# Nanobody binding to ribosome assembly cofactor RimP

Target, RimP from Mycoplasmatota: MNYKEELKKHFGDMIIDAKLTNEFNQQMLEVTVNVNDLNQVNTWTTLLNEYLESVAWFKDEYGLTVMSKGEKLEYTFDELVDKIGTFIKVKLNKSINKNDTYIGEILEYNPEDILLKWNDHGQFRKIKLSKIDINKIEKYIKF

Starting nanobody (VHH), numbered sequentially along its chain: DVQLQASGGGSVQAGGSLRLSCVASQNTSDMYGMGWYRQVPGSQRERVALITIKNTIYAGSVEGRFTISRDNAKNSIYLQMNNLKPEDSAVYYCRAFLNGEYWGQGTQVTVSS

The two are predicted to dock like this:
């Protein structure tokens, strides 16, 4: 089933993506909508529920999760100079301290590394991440 | 905020027709959805018809008899109700989805046997 194309029949390009996932034995339809604030995400959740109640392919046991597209999802390392004080998600080429992913606030930027404040199982710690060790950098929206 | 004003209700005998109107205070072309809902005292509101961005849906009980339409030039939606039955008697509300959910004031439809 191509859930994205089914939803686009009603909602067009406002539907960025839709997929069925299985989490904790609960099937979830995850829908990404072309909006960028929480109030609109909530409005779209209600609207999509109204629609999904009318379609046979959306089974009663499915849950619905609605997400925004965000403003910008991925950064280059050099862009981080303008992002000090914001939260990011960093994926590394190889694990450091058994973690291949760090989520935290940028404290310092240098041409070859950054200093990140991150939460290590309830304790805030700082880690210096070298540019060459970084695979991917994403915007992280902390709720 | 969006203000919605519903009108066109009234009394009619079974088999008759009515046309409901709902005027919005903002551009209906910007809305993600607009629809008609109805409520009988003691019951929950139920969806009668909904215009999505590219399509429409109807409750099974009204399909073929009711038609929802939108006129963006007048910032209005309509519900044409044909072949009315006593069980269609209810207070009818319009609803809009934009930067929130908005409801109009109800308009009473009464269908007598």
């Amino acid at each position: 089933m191509n859930y994205k194309e089914e939803l686009k029949k009603h909602f067009g390009d406002m539907i960025i993506d839709a997929k069925l996932t299985n989490e904790f034995n609960q099937q979830m339809l995850e829908v990404t909508v072309n909006v960028n604030d929480l109030n609109q995400v909530n409005t779209w959740t209600t609207l999509l529920n109204e629609y999904l109640e009318s379609v046979a392919w959306f089974k009663d046991e499915y849950g619905l999760t609605v997400m925004s597209k965000g403003e910008k999802l991925e950064y280059t390392f050099d862009e981080l100079v303008d992002k000090i004080g914001t939260f990011i998600k960093v994926k590394l080429n190889k694990s450091i301290n058994k973690n291949d992913t760090y989520i935290g606030e940028i404290l310092e930027y240098n041409p070859e590394d950054i200093l990140l404040k991150w939460n290590d199982h309830g304790q805030f710690r700082k880690i210096k991440l070298s540019k060459i060790d970084i695979n991917k950098i994403e915007k992280y929206i902390k709720f | 905020d969006v203000q919605l004003q519903a009108s066109g209700g009234g009394s009619v005998q079974a088999g008759g027709s009515l046309r409901l109107s709902c005027v919005a205070s903002q551009n209906t072309s910007d809305m993600y959805g607009m629809g008609w809902y109805r409520q009988v005292p003691g019951s929950q509101r139920e969806r009668v018809a909904l215009i999505t961005i590219k399509n429409t849906i109807y409750a099974g009980s009204v399909e073929g008899r009711f038609t929802i339409s939108r006129d963006n030039a007048k910032n209005s939606i309509y519900l044409q109700m044909n072949n009315l039955k006593p069980e269609d008697s209810a207070v009818y509300y319009c609803r809009a989805f934009l930067n929130g959910e908005y409801w109009g004031q109800g308009t009473q439809v009464t269908v007598s046997s």

All structures and binding changes here are computed predictions, not measurements.

## CDR2 and CDR1

When Asn55→Gly is modeled in the binder's CDR2, the complex is stabilized. Asn55 rests against the target's His10, which glycine only grazes, and binder Ile53 loses contact with target Met14. The contacts do not explain the gain, though glycine may permit a backbone turn that other residues find difficult. This mutant becomes the template, the best design so far and the basis for further edits.

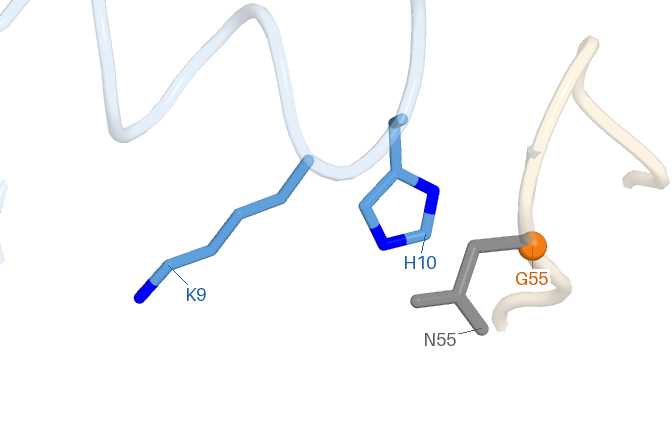
Binder edit Asn55→Gly near target Lys9 and His10, with the old side chain gray, the new one orange and target residues blue. Each close-up shows one of several predicted models, with close polar atoms joined by dashes; the discussion ignores those that don't recur across predictions.

Predicted binding after Tyr32→Leu in CDR1 remains comparable. Tyrosine lies against the target's Met14 and Trp44 and hydrogen-bonds to its Gln40. Leucine keeps only the Trp44 contact, suggesting that the others contribute little. The template retains Tyr32.

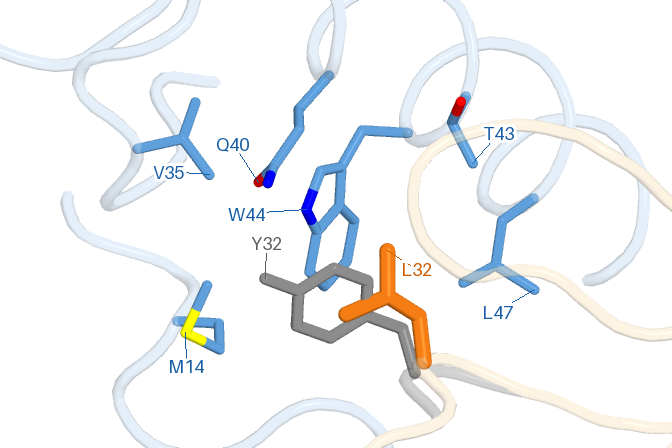
Tyr32→Leu beside target Met14, Gln40 and Trp44.

Introducing Tyr32→Trp, Gly55→Leu and Arg95→Trp together sharply decreases predicted affinity, and the mutant is dropped. The binder docks differently: Trp32 meets target His10, Leu55 brushes target Thr46 and Glu50, and CDR3 position 95 trades its salt bridge with target Glu50 for contact with target Thr43. Tryptophan cannot replace that charge pairing, but the loss cannot be assigned to any one edit.

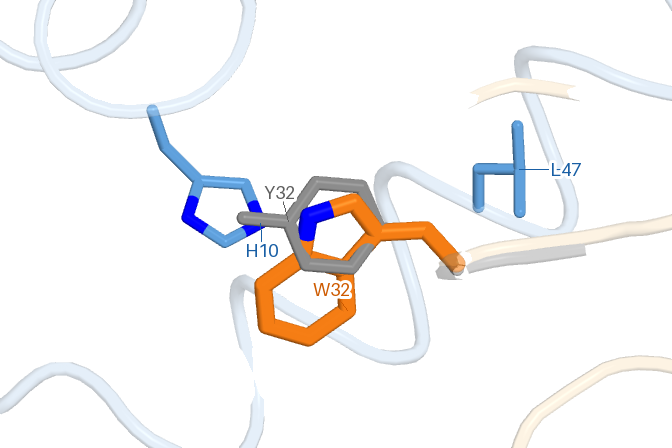
Tyr32→Trp with target His10 and Leu47, the old binder superimposed on the new pose.

## The flanks of CDR2

When Ile57→Trp is modeled, the complex is strongly destabilized. The template's isoleucine touches target Tyr51 and Ser54, while tryptophan reaches only Ser54. Binder Tyr37 and Lys54 also lose packing against target Glu50 and Lys9, respectively, although some contacts form elsewhere. The large ring probably fits poorly against this helix.

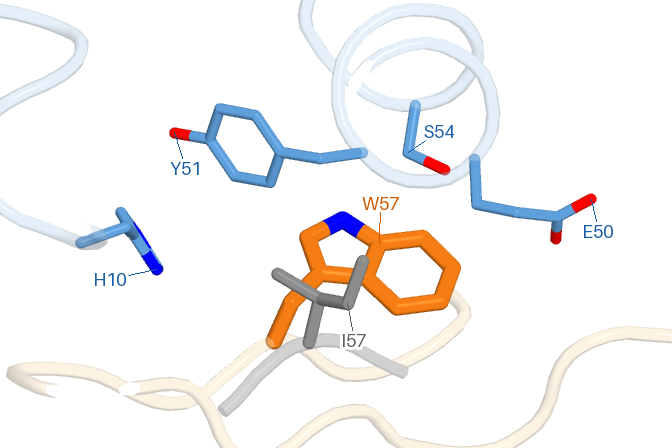
Ile57→Trp facing target Glu50, Tyr51 and Ser54.

Computed binding after Ile57→Phe deteriorates markedly. The ring keeps target Tyr51 but exchanges Ser54 for His10. Meanwhile, binder Thr52 loses packing and a hydrogen bond with that histidine, and binder Ile53 loses its backbone bond to it. An aromatic here seems to disturb how the rest of the loop sits.

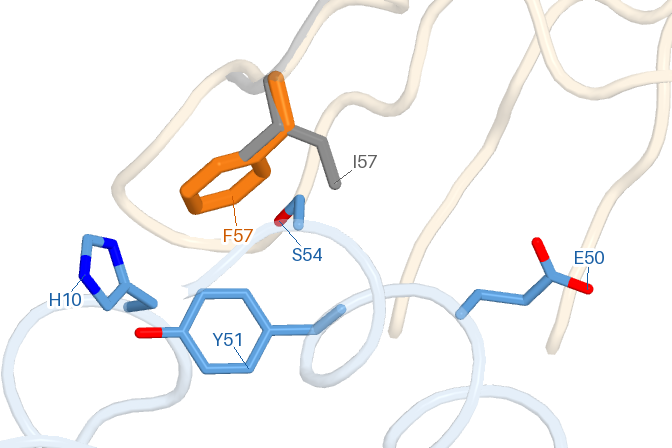
Ile57→Phe near target His10, Tyr51 and Ser54.

Introducing Leu50→Arg greatly lowers predicted affinity. The binder's leucine makes a nonpolar contact with target Leu47, whereas the arginine mutant cannot be placed reliably on the target. A long, charged side chain is probably costly to bury against this hydrophobic spot.

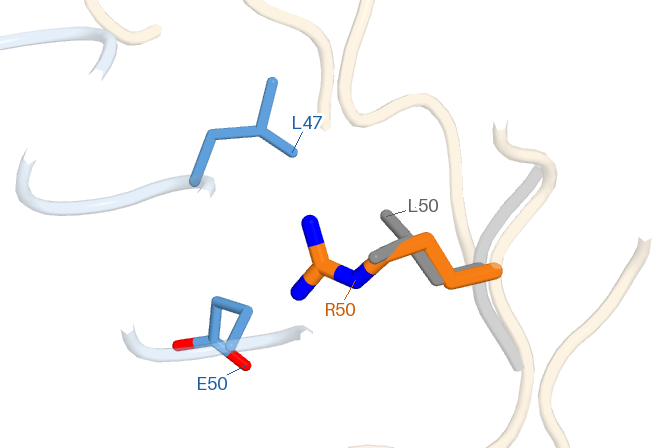
Leu50→Arg overlaid on the template's pose, with target Leu47 and Glu50.

With Ile57→Gly modeled, the complex is much less stable. Glycine has no side chain to cover target Tyr51 and Ser54, and no dependable binding mode emerges. Together with the aromatic mutants, this suggests that the position needs a medium-sized nonpolar residue. The template keeps both Leu50 and Ile57.

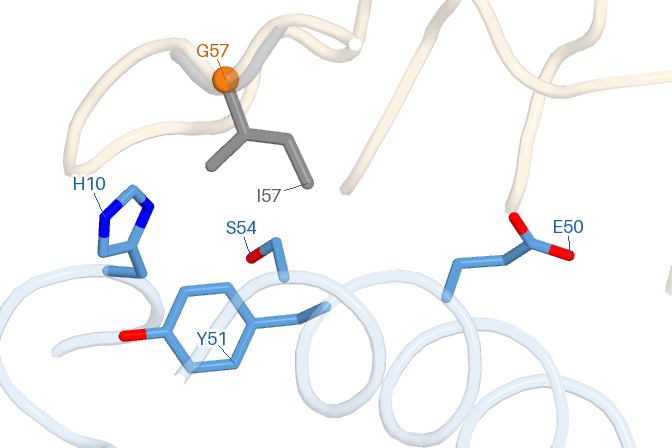
Ile57→Gly overlaid on the template's pose, with target Tyr51 and Ser54.

## The CDR2 tip and CDR3

Predicted binding after Lys54→Ser, Gly55→Arg and Leu98→Thr deteriorates severely. In the template, Lys54 lies along target Lys9 and His10 and bonds to the His10 backbone, while Gly55 and CDR3's Leu98 only skim target His10 and Thr43, respectively. The mutant's placement is uncertain, and the effects of its edits cannot be separated. None is kept.

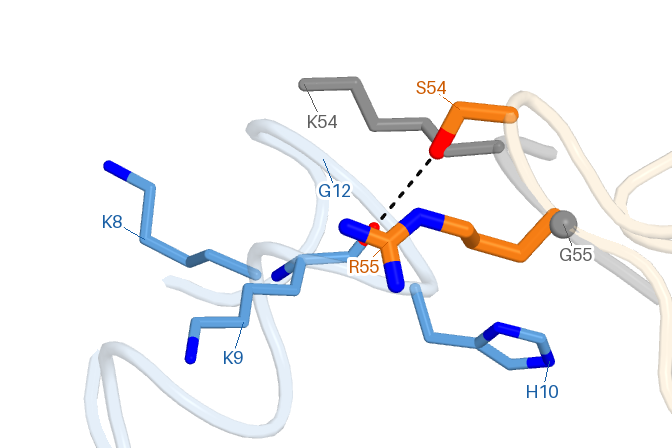
Lys54→Ser and Gly55→Arg near target Lys9, His10 and Gly12.

Introducing Thr52→Trp decreases predicted affinity. Threonine nestles against target His10 and Phe11 and hydrogen-bonds to the histidine's side chain and backbone. Tryptophan gives up those bonds and adds contact with target Tyr51, but binder Ile57 loses that tyrosine and binder Leu50 shifts from target Leu47 to Glu50. The ring may win its contact by crowding its neighbors.

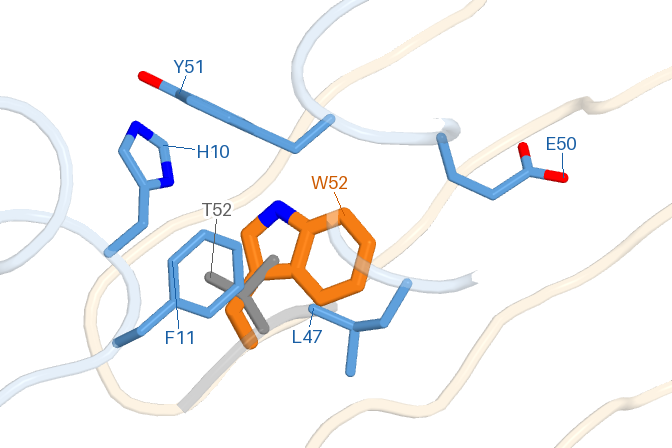
Thr52→Trp among target His10, Phe11 and Tyr51.

When Leu98→Gly is modeled, the complex is heavily destabilized, with no trustworthy docking. Leu98 makes only glancing contact with target Thr43, so direct contacts do not account for a loss this large. Its side chain may help hold CDR3 in shape, and glycine could loosen the loop.

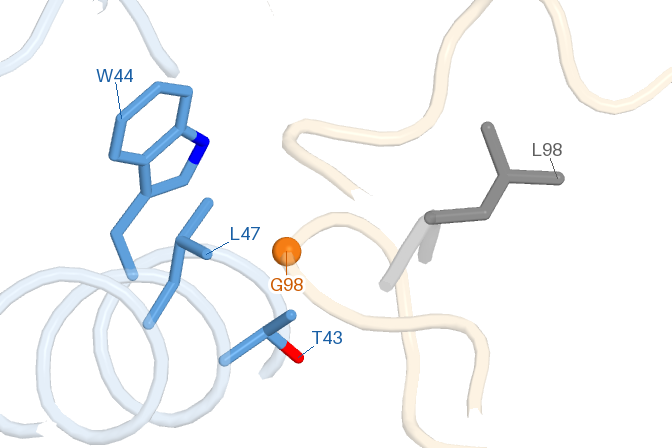
Leu98→Gly overlaid on the template's pose, with target Thr43, Trp44 and Leu47.

Computed binding after Ile53→Trp weakens. Isoleucine sits against target Phe11, and its backbone pairs with that of target His10. Tryptophan loses both interactions and touches target Met14 instead, perhaps because it is too bulky to seat in the same place.

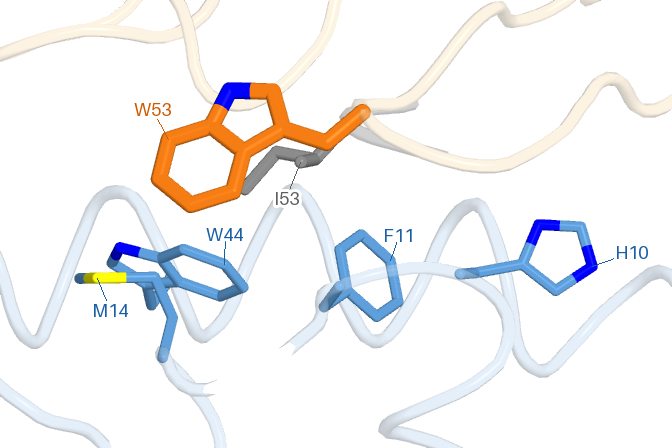
Ile53→Trp beside target His10, Phe11, Met14 and Trp44.

Introducing Gly55→Leu alone greatly reduces predicted affinity, again leaving the template unchanged. Glycine scarcely meets target His10, yet the leucine mutant finds no convincing position on the target. This supports the idea that the turn prefers glycine, for either its flexibility or its size.

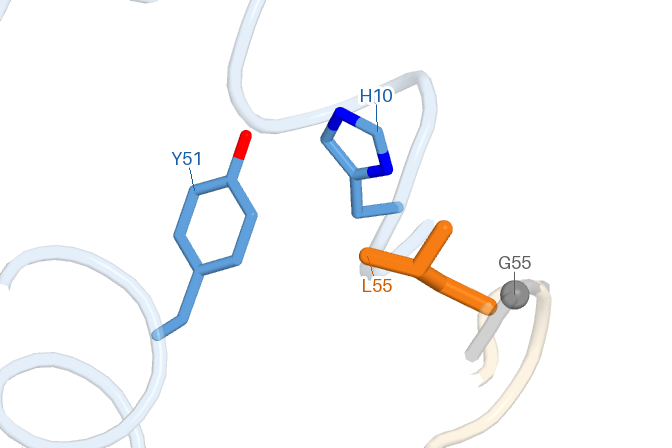
Gly55→Leu near target His10 and Tyr51.

## CDR1 beside the target's Trp44

When Tyr32→Phe is modeled, the complex is stabilized, and this mutant becomes the template. The ring still lies against target Met14 and Trp44, while the hydrogen bond to target Gln40 is gone. A less polar ring may suit this patch, but leucine also lacks the hydroxyl and brings no gain, so the contacts do not fully explain the result.

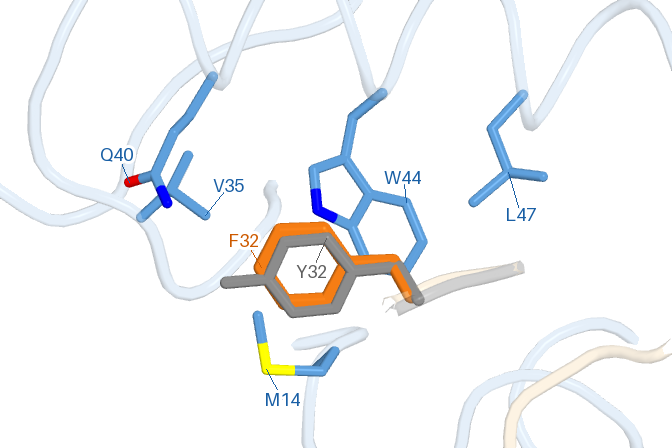
Tyr32→Phe beside target Met14, Gln40 and Trp44.

## CDR2 and CDR3 around the target's His10 and Thr43

Predicted binding after Thr52→Leu, Lys54→Leu and Glu101→Val improves, and all three edits enter the template. Leu52 forgoes threonine's hydrogen bonds, keeps target His10 and Phe11, and reaches target Tyr51. Leu54 preserves lysine's contacts and backbone bond without placing a positive charge beside target Lys9. In CDR3, Val101 loses glutamate's hydrogen bond to target Thr46 but covers both that residue and target Thr43. Binder Leu50 no longer touches target Leu47. Moderately sized nonpolar groups appear to suit these surfaces, although no single edit can be credited.

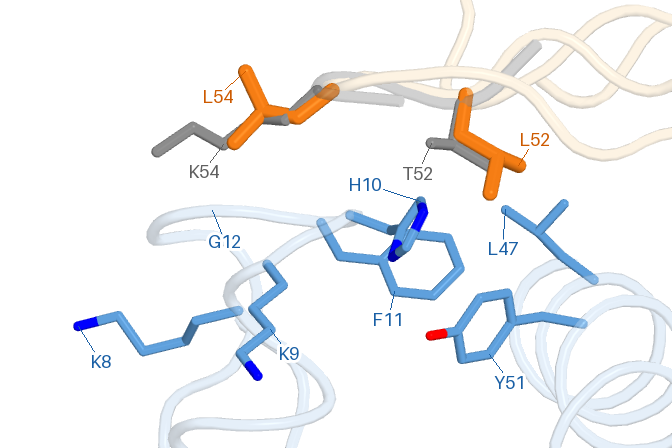
Lys54→Leu and Thr52→Leu near target Lys9, His10, Phe11 and Tyr51.

Introducing Leu54→Gly lowers predicted affinity, so Leu54 stays. The backbone bond to target His10 survives, but packing against target Lys9 and His10 disappears. Binder Leu52 also loses target Tyr51, and binder Ile53 loses target Met14 and Trp44. The side chain at 54 thus seems to help seat the whole loop.

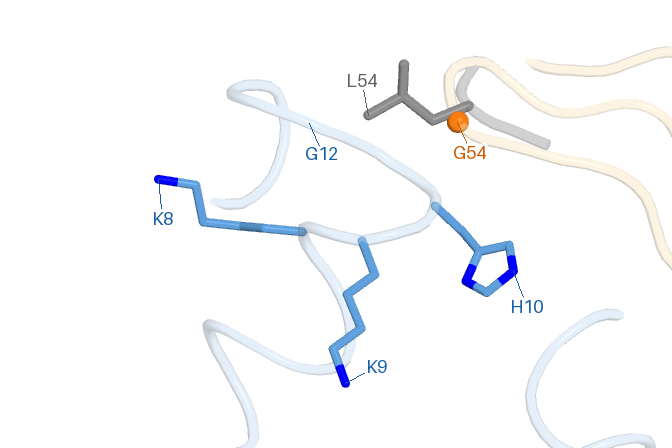
Leu54→Gly near target Lys8, Lys9, His10 and Gly12.

When Ile53→His, Leu54→Asn and Phe97→Thr are modeled together, the complex is greatly destabilized, and the edits are discarded. In the template, Ile53 covers target Phe11, Met14 and Trp44, Leu54 lies along target Lys9 and His10, and Phe97 spans target Thr43, Thr46 and Leu47. The mutant has no reliable placement. More polar residues probably sacrifice hydrophobic packing, but each edit's share is unknown.

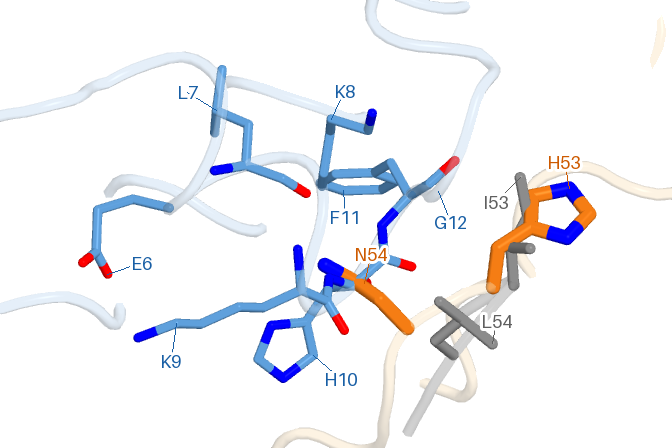
Leu54→Asn and Ile53→His overlaid on the template's pose, with target residues Glu6 through Gly12.

## CDR3 and CDR1 near the target's Gln40

Computed binding after Leu98→Phe remains comparable, and the template keeps leucine. Both side chains only brush target Gln40 and Thr43. Since phenylalanine is tolerated and glycine is not, hydrophobic bulk here may serve mainly to support the loop.

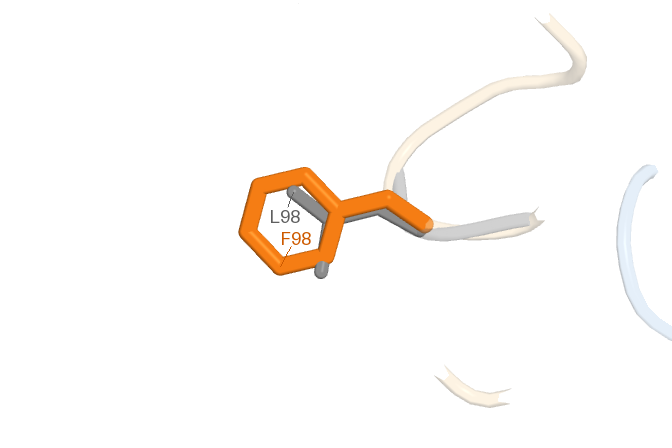
Leu98→Phe, with no target residue near enough to show.

Introducing Phe32→Ala leaves predicted affinity essentially unchanged, and Phe32 is retained. Alanine still touches target Trp44 but loses target Met14 and Gln40. The ring therefore appears dispensable in this template, despite its earlier advantage over tyrosine.

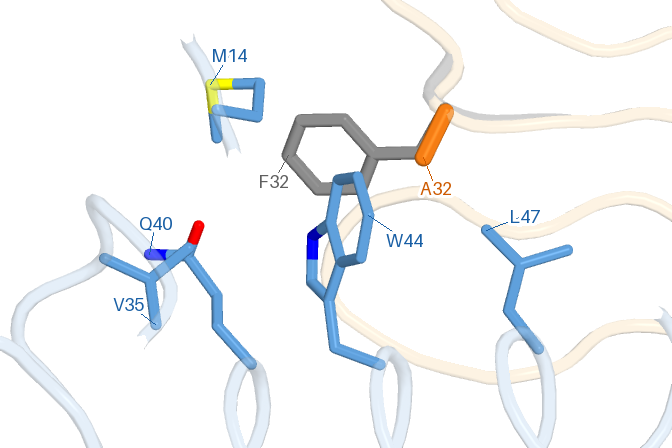
Phe32→Ala beside target Met14, Gln40 and Trp44.

## The whole interface

The best design carries Tyr32→Phe, Thr52→Leu, Lys54→Leu, Asn55→Gly and Glu101→Val. It is predicted to bind far better than the starting nanobody, through a confidently modeled interface.

Final sequence: DVQLQASGGGSVQAGGSLRLSCVASQNTSDMFGMGWYRQVPGSQRERVALILILGTIYAGSVEGRFTISRDNAKNSIYLQMNNLKPEDSAVYYCRAFLNGVYWGQGTQVTVSS

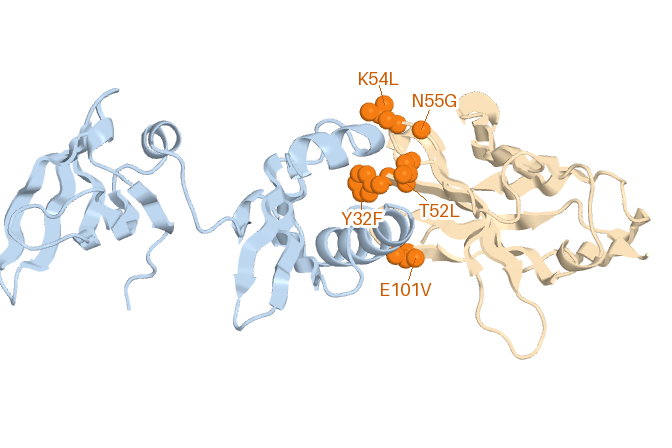
The final complex, with the target pale blue, the binder pale orange and side chains that differ from the start as orange spheres.

The predictions favor a CDR2 that covers the target's Lys9, His10, Phe11, Met14, Trp44 and Tyr51 with medium-sized aliphatic side chains: leucine at binder positions 52 and 54, and isoleucine at 53 and 57. Glycine is preferred at 55, next to a backbone hydrogen bond from position 54 to target His10.

In CDR3, the favored design lays Phe97 and Val101 on the target helix bearing Thr43 and Thr46, bonds the Gly100 backbone to Thr43, and keeps a large hydrophobic residue at 98. It also retains a polar cluster, in which binder Tyr37, Arg47 and Arg95 engage target Glu50 and Arg47 pairs with target Glu53, though no mutant tests these individually. Binder position 32 is more forgiving, accepting small or larger nonpolar residues that touch target Trp44.

On the binder, the predictions disfavor tryptophan at 52 or 53, aromatics at 57, arginine at 50, leucine at 55, and glycine at 54, 57 or 98.